Supplementary note: stepwise redesign of a helical minibinder against an actinobacterial amidohydrolase-family protein

The binder covers a mostly helical face of the target, where small hydrophobic side chains sit close to the surface and acidic residues line the surrounding loops. The target is a nicotinamide-nucleotide amidohydrolase family protein from Actinomycetota, and the sequence shown may be only one domain of it. The binder is a 74-residue minibinder that makes its contacts through three helices. All structures and all binding outcomes below are computed; nothing has been measured in the laboratory.

Target sequence: MSALLILDHLRASGRKLIFAESLTGGLLADAFIQVPGSSDVVLGSEVTYASELKVALLGVDEDVLAEHGAVSAEVANAMAHGVYAVGLAAADLEPDQLLALATTGNAGPEGEPIGRVFIALTDGSKKKVREFAFDGSRQEIRTQSVTAAVELLREHLAL

Starting binder sequence: MEEEILEKLEEYFERAKELGDYDLASMARALENFLERMEEMKRISEEEYKKFLKSVEKAARRIGKKLEEIEKKR

Backbone model:
Amino acid sequence: MSALLILDHLRASGRKLIFAESLTGGLLADAFIQVPGSSDVVLGSEVTYASELKVALLGVDEDVLAEHGAVSAEVANAMAHGVYAVGLAAADLEPDQLLALATTGNAGPEGEPIGRVFIALTDGSKKKVREFAFDGSRQEIRTQSVTAAVELLREHLAL
Amino acid sequence: MEEEILEKLEEYFERAKELGDYDLASMARALENFLERMEEMKRISEEEYKKFLKSVEKAARRIGKKLEEIEKKR
Repeated sequence: MSALLILDHLRASGRKLIFAESLTGGLLADAFIQVPGSSDVVLGSEVTYASELKVALLGVDEDVLAEHGAVSAEVANAMAHGVYAVGLAAADLEPDQLLALATTGNAGPEGEPIGRVFIALTDGSKKKVREFAFDGSRQEIRTQSVTAAVELLREHLAL
Repeated sequence: MEEEILEKLEEYFERAKELGDYDLASMARALENFLERMEEMKRISEEEYKKFLKSVEKAARRIGKKLEEIEKKR
């Protein structure tokens, strides 16, 4: 429901969507791709699960990773902005034609704190980052992260 | 032309870091890494590569403009 509403809205305004995922592993992009016709809007996702790929593919600064860790507002924002820049270049878009979301967090069963997730959004002029503390199994935390990311985007678009 | 863009992106990355703008630093580094990765594709399609190069150059100019705006406020 929310994914279709978002896709219809973005399509109507000629805007595109791109993702940078860690703990969600592609589930965030899939939430939109499973809707027929999503290719008009969704460019794709970069799944940067290992921190090395956050640096290599998204340009996340090594000093930021060292200081704040991968599960942080700073890294989530950097991921969103890196994939946004790549998306603009790859699809030859103007800044107001693209939105990017990033997810990074601890799905467990190890690490501390389990269920801590950051979700960042940028549309080129505004940025948002939210911290969440989810409960449940590894898969439940990943699924909740997707739902929260979709909700953040829906809220951003005032839908 | 691509070497000039890469040099600018590296400069922009360093300037963004000095300003503490790690979002902008990430954009510059991601574009730099992306262009280096796409450079291998030019042997397959020179026409498509030139289109990518042009759009990366446009994105890099936006980063440069943003840096100037931030530096002016400081």

In the starting model, binder helix 2 lies at the center of the interface, between target residues 55–64 and 74–90. Binder K17, on helix 1, faces the target's D61 and D63, while S55, K58 and R62, on helix 3, reach toward the target's 89–95 region. Each step below mutates the best design so far, and a mutation is carried forward only if the model ranks the result higher.

The first step is D23→T on binder helix 2. D23 packs against the target's N77 and H81 and forms a salt bridge with its K127. When D23→T is modeled, the complex with the target is predicted to be essentially unaffected, and the starting design is retained. T23 keeps both packing contacts but, being uncharged, loses the salt bridge, which suggests that this charge pair contributes little here.

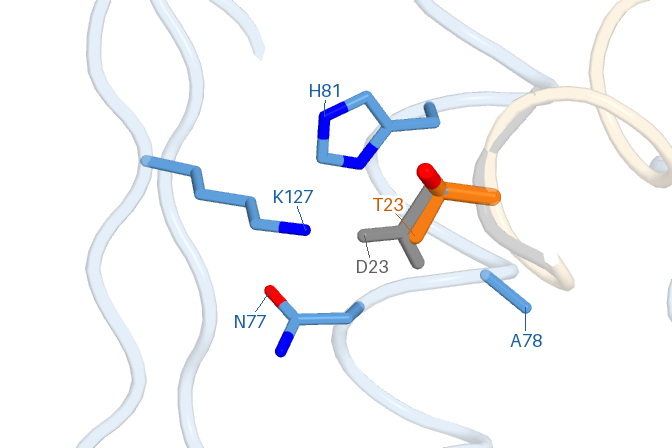
Close-up of D23→T, with the old side chain in gray, the new one in orange and the target's N77, A78, H81 and K127 in blue. Dashes in these pictures mark polar contacts in a single prediction; the text goes by what most predictions agree on, which may be fewer bonds.

The next step is M27→L, also on helix 2. M27 packs against the target's H81, Y84 and A85. The M27→L mutant should, by prediction, bind the target far less avidly than the best design so far, and it is dropped. The model gives no reliable placement for L27, so contacts cannot explain the loss. Both residues are hydrophobic, so side-chain shape may be what matters.

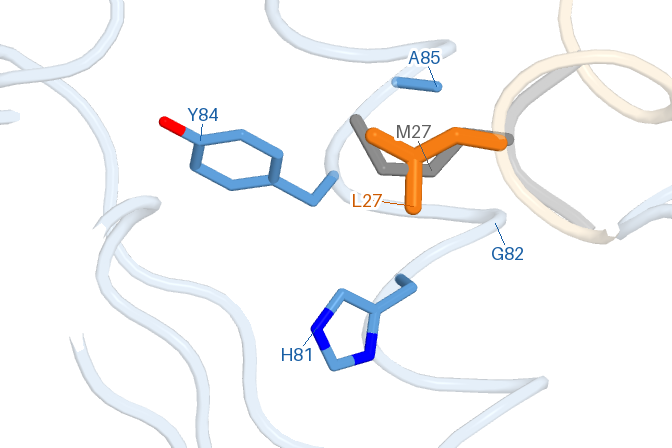
Close-up of M27→L with the target's H81, G82, Y84 and A85.

L31→N follows, one helical turn further along. L31 packs against the target's A85. Summed up in a word, the predicted effect of L31→N is worse, and L31 stays. N31 has no reliable modeled position; a likely reason is that a polar side chain is a poor partner for an alanine surface.

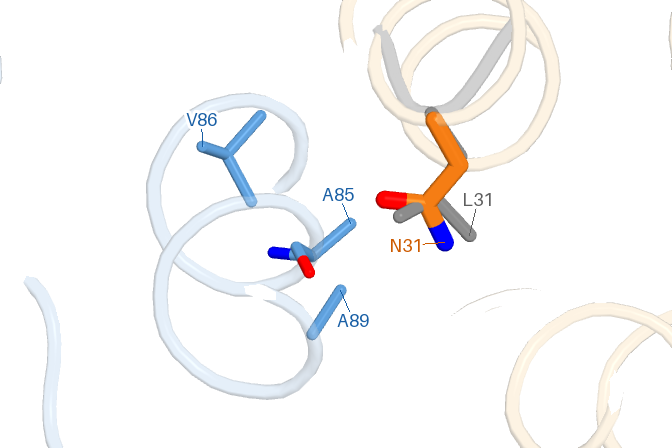
Close-up of L31→N with the target's A85, V86 and A89.

Two mutations are then made together, Y22→F and S26→A. Y22 packs against the target's D61 and V64; S26 packs against A78 and its side chain hydrogen-bonds to the backbone of L58 and A78. With Y22→F and S26→A, binding is predicted to improve, and the double mutant becomes the best design so far. F22 and A26 keep the packing, the serine's hydrogen bonds disappear, and D23 gains one to the backbone of A78. Removing two hydroxyls may leave fewer polar groups to satisfy at the interface, but the pair does not show which mutation helps.

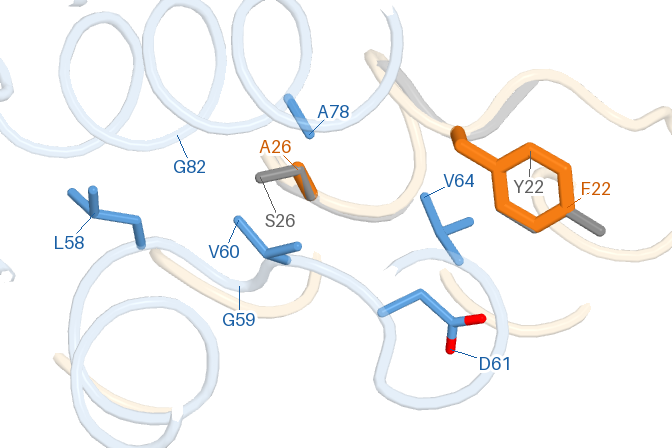
Close-up of Y22→F and S26→A with the target's L58, G59, V60, D61, V64, A78 and G82.

A30→Y places a large aromatic residue at the middle of helix 2, where A30 packs against the target's L58 and G82. What A30→Y does, basically, is reduce predicted binding by a wide margin, and it is rejected. Y30 has no reliable placement, and its bulk probably does not fit where alanine sits so close to a glycine.

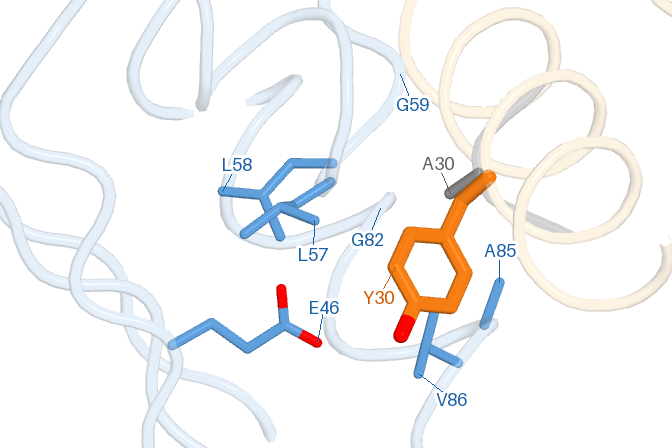
Close-up of A30→Y, laid onto the earlier design's pose, with the target's E46, L57, L58, G59, G82, A85 and V86.

F34→R changes the residue that packs against the target's V86, A89 and A90. When F34→R is modeled, the complex with the target is predicted to be strongly destabilized, and F34 is kept. R34 forms a salt bridge with the target's E46 and a hydrogen bond to the backbone of L57, but of the hydrophobic contacts only V86 remains. Binder F52 now packs against A89, while S55 loses its packing on D92. A charged side chain probably suits this hydrophobic patch badly.

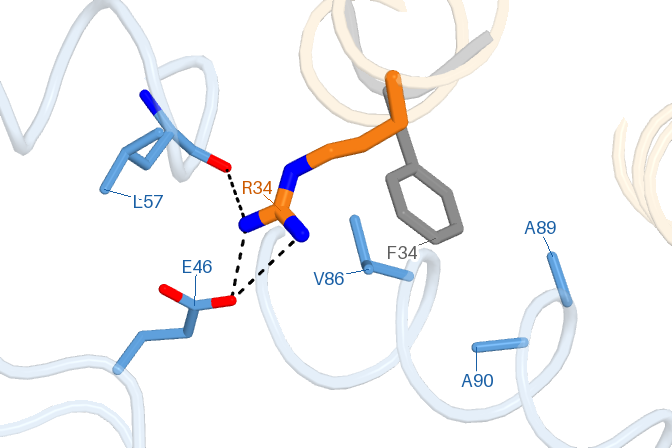
Close-up of F34→R with the target's E46, L57, V86, A89 and A90.

At the same position, F34→M replaces the aromatic ring, and its contacts with V86, A89 and A90, with a flexible hydrophobic chain. The F34→M mutant should, by prediction, bind the target less avidly than the best design so far, which is unchanged. M34 touches only V86, so hydrophobicity without the ring's breadth appears insufficient.

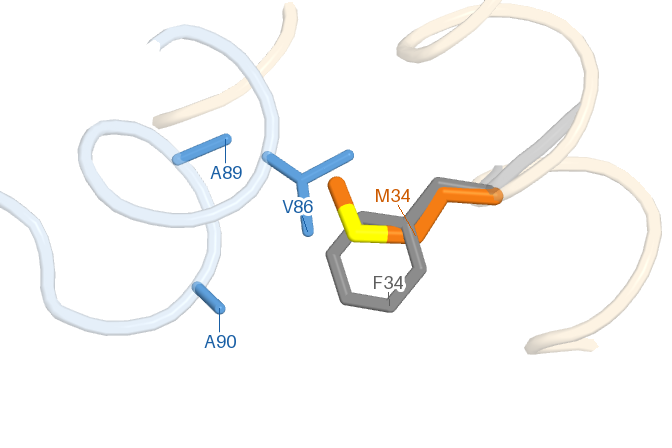
Close-up of F34→M with the target's V86, A89 and A90.

A30→N returns to the alanine that packs against the target's L58 and G82. Summed up in a word, the predicted effect of A30→N is worse, and by a large margin; A30 remains. N30 has no reliable position. Asparagine is both larger and more polar than alanine, and either property could be at fault.

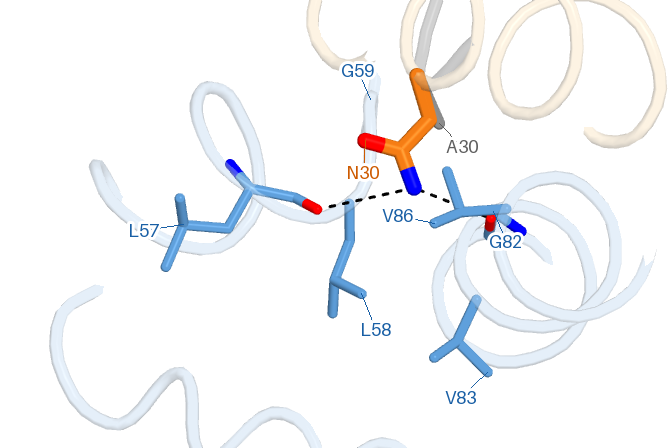
Close-up of A30→N with the target's L57, L58, G59, G82, V83 and V86.

D23→T is now combined with F34→L. D23 packs against the target's N77 and H81, hydrogen-bonds to the backbone of A78 and pairs with K127; F34 packs against V86, A89 and A90. With D23→T and F34→L, binding is predicted to weaken greatly, and neither mutation is kept. T23 retains only its packing, and L34 only V86. K17 gains packing on D63 and N33 a hydrogen bond to the backbone of V55, but F22 loses D61. D23→T alone was neutral in the starting design, so F34→L is the likelier culprit, though the pair does not prove it.

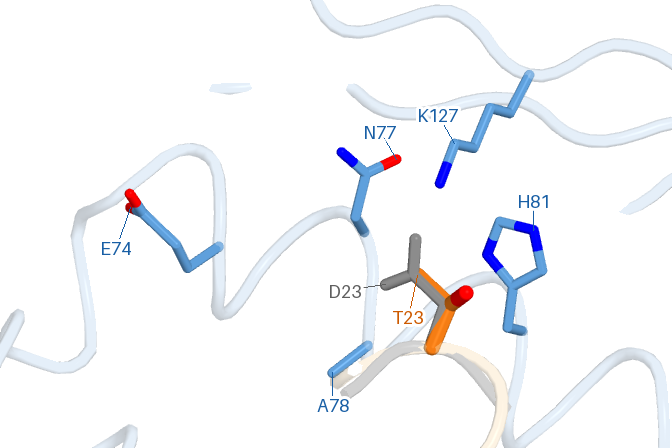
Close-up of D23→T with the target's E74, N77, A78, H81 and K127.

The next pair is F22→Y and S55→A. F22 packs against the target's D61 and V64; S55, on helix 3, packs against A89 and D92 and hydrogen-bonds to D92 and to the backbone of A89. What F22→Y and S55→A do together, basically, is leave predicted binding about as it was, and the best design so far stands. Y22 and A55 keep all the packing, while the S55 hydrogen bonds are lost. Those bonds may be worth little, unless the two mutations offset each other.

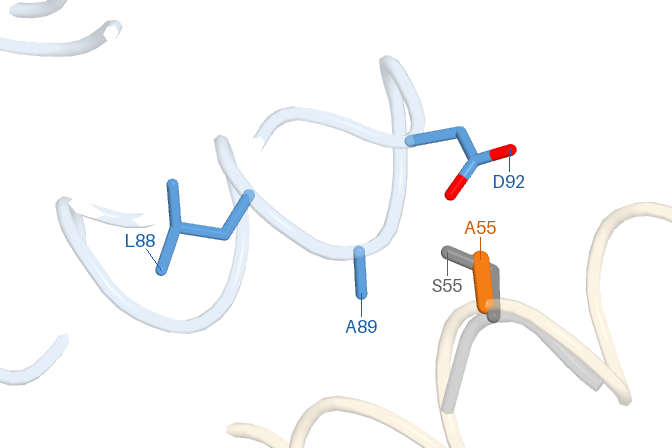
Close-up of S55→A with the target's L88, A89 and D92.

A30→M tests a long, unbranched hydrophobic side chain in place of the alanine on L58 and G82. When A30→M is modeled, the complex with the target is predicted to be strongly destabilized, and A30 is retained. M30 has no reliable placement. Since methionine is hydrophobic, size is the more probable problem here.

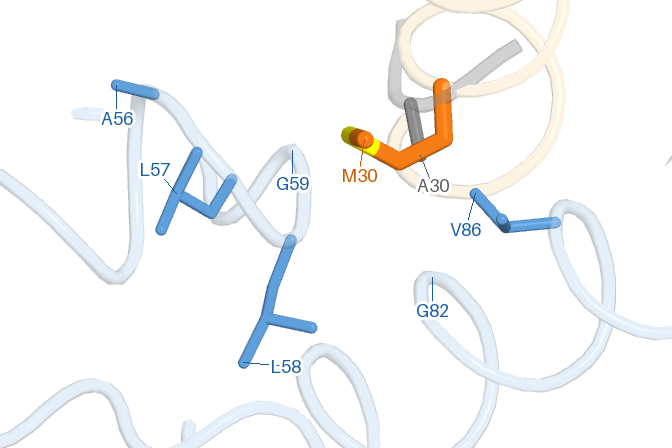
Close-up of A30→M with the target's A56, L57, L58, G59, G82 and V86.

F34→T puts a small, partly polar residue where F34 packs against V86, A89 and A90. The F34→T mutant should, by prediction, bind the target less avidly than the best design so far, so F34 stays. T34 reaches only V86. F52 moves into contact with A89 and A90, and S55 loses its packing on D92; the small side chain probably leaves part of the patch poorly filled.

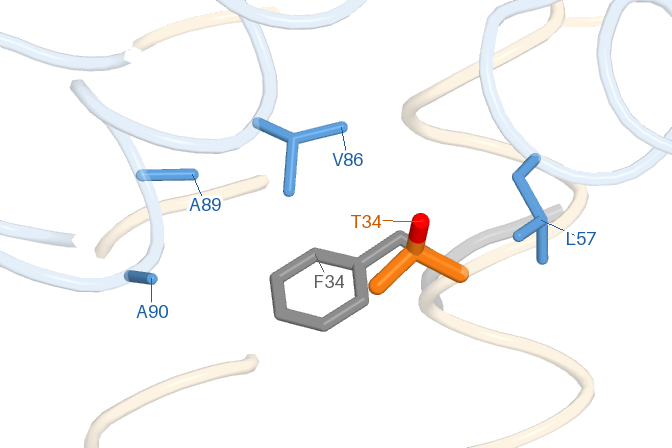
Close-up of F34→T with the target's L57, V86, A89 and A90.

R62→F lies on helix 3, where R62 forms a salt bridge with the target's E94 and packs against P95. Summed up in a word, the predicted effect of R62→F is better, and by a large margin; F62 is carried forward. The salt bridge is gone, but F62 packs against Y84, P95 and G124. K58 adds packing on D92 and E94, and A59 packs on L88. An aromatic ring probably gains more beside a tyrosine and a proline than arginine did from its charge.

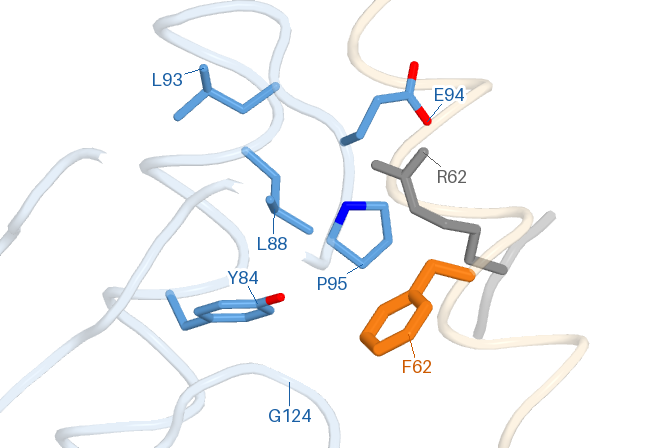
Close-up of R62→F with the target's Y84, L88, L93, E94, P95 and G124.

F22→Q and A26→F are made together. F22 packs against the target's D61 and V64, and A26 against A78. With F22→Q and A26→F, binding is predicted to weaken, and the best design so far is unchanged. Q22 has only marginal contact with V64, while F26 spreads over D61, V64 and A78. K17 loses its salt bridge with D63, and D23 exchanges its packing on N77 for a hydrogen bond to that residue. The new phenylalanine evidently does not make up for the losses, but the pair cannot apportion the blame.

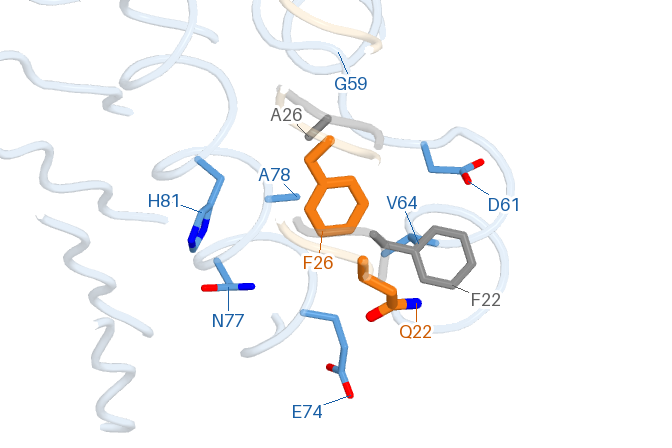
Close-up of F22→Q and A26→F with the target's G59, D61, V64, E74, N77, A78 and H81.

V56→H changes a helix 3 residue that only grazes the target's A89. What V56→H does, basically, is reduce predicted binding, and V56 stays. H56 packs against A89, as does A59, so contact increases while the ranking falls. The contacts do not explain this result.

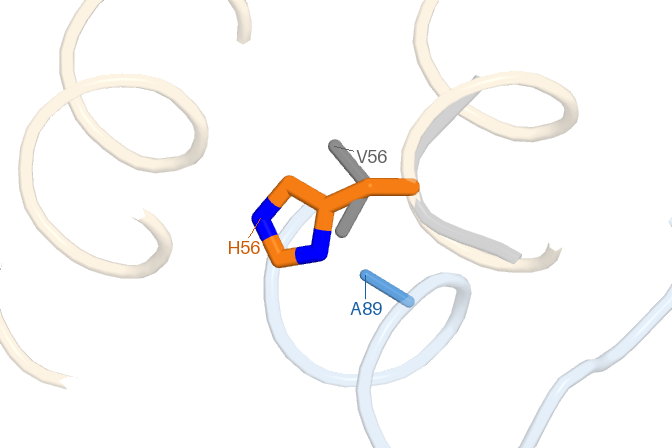
Close-up of V56→H with the target's A89.

A30→L is paired with F62→Y. A30 packs against the target's L58 and G82, and F62 against Y84, P95 and G124. When A30→L and F62→Y are modeled, the complex with the target is predicted to be strongly destabilized, and both are dropped. L30 touches L57, L58, G59, G82 and V86; Y62 keeps its packing and adds a hydrogen bond to the backbone of G124. However, K17 loses its salt bridge with D63, R29 loses G59, and A26 shifts from A78 to G59. The larger residue at 30 may push its neighbors out of place, though F62→Y is not tested separately.

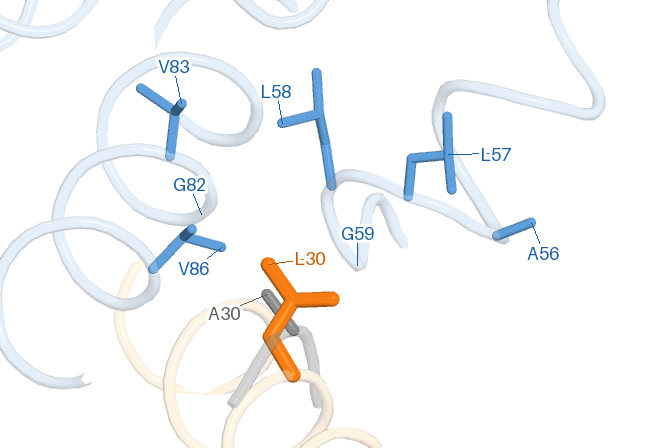
Close-up of A30→L with the target's A56, L57, L58, G59, G82, V83 and V86.

E7→S is on helix 1, where E7 makes no steady contact with the target. The E7→S mutant should, by prediction, bind the target just about as the best design so far does, and it is not adopted. S7 makes no steady contact either, consistent with a position outside the interface.

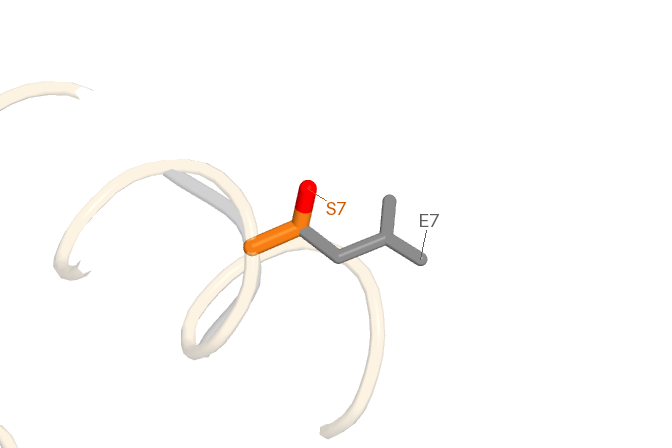
Close-up of E7→S, with no target residue close enough to be drawn.

F22→Q is modeled alone, replacing the ring that packs against the target's D61 and V64. Summed up in a word, the predicted effect of F22→Q is worse, and F22 is retained. Q22 keeps V64 but loses D61; a polar, non-aromatic side chain probably covers this spot less well.

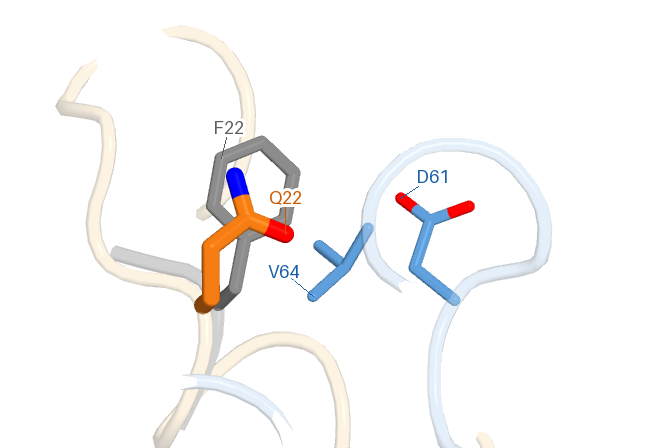
Close-up of F22→Q with the target's D61 and V64.

The best design overall therefore carries Y22→F, S26→A and R62→F, and is predicted to bind far better than the starting design.

Final binder sequence: MEEEILEKLEEYFERAKELGDFDLAAMARALENFLERMEEMKRISEEEYKKFLKSVEKAARFIGKKLEEIEKKR

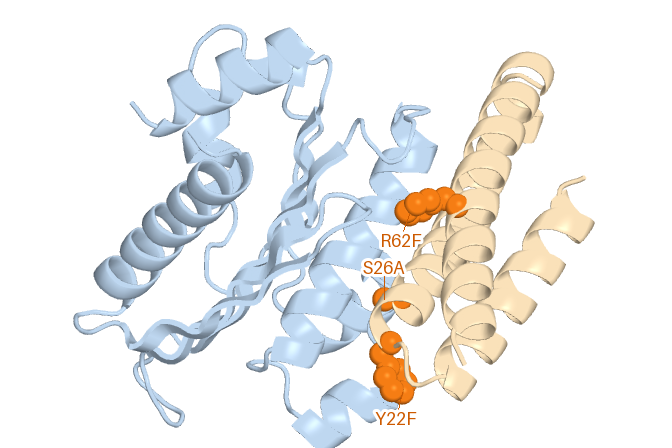
The whole final complex, with the target in pale blue, the binder in pale orange and the side chains that differ from the start as orange spheres.

Taken together, the predictions favor a binder that fits closely against the target's small hydrophobic residues and places aromatic rings at selected points. Position 30 needs to stay small: tyrosine, asparagine and methionine each cost a great deal beside L58 and G82, and leucine did so in a pair. Position 34 favors phenylalanine over V86, A89 and A90. Methionine and threonine are worse, arginine is much worse, and leucine fared badly in combination. Methionine is favored at 27 and leucine at 31, although each was compared with only one alternative. Position 62 strongly favors phenylalanine over arginine, against Y84, P95 and G124; tyrosine there remains unresolved.

At position 22, phenylalanine is preferred to glutamine, while the choice between phenylalanine and tyrosine is unsettled. Alanine at 26 belongs to a favorable pair, but its own share is unknown. Polar contacts look less decisive: losing the D23 charge alone changed little, as did losing the S55 hydrogen bonds alongside F22→Y. K17 and K58 face acidic target residues, a sensible pairing of charges that was never tested by mutation. The predictions advise against bulk at 30, against charge or lost ring area at 34, and against judging a mutation by its number of contacts alone, as V56→H shows.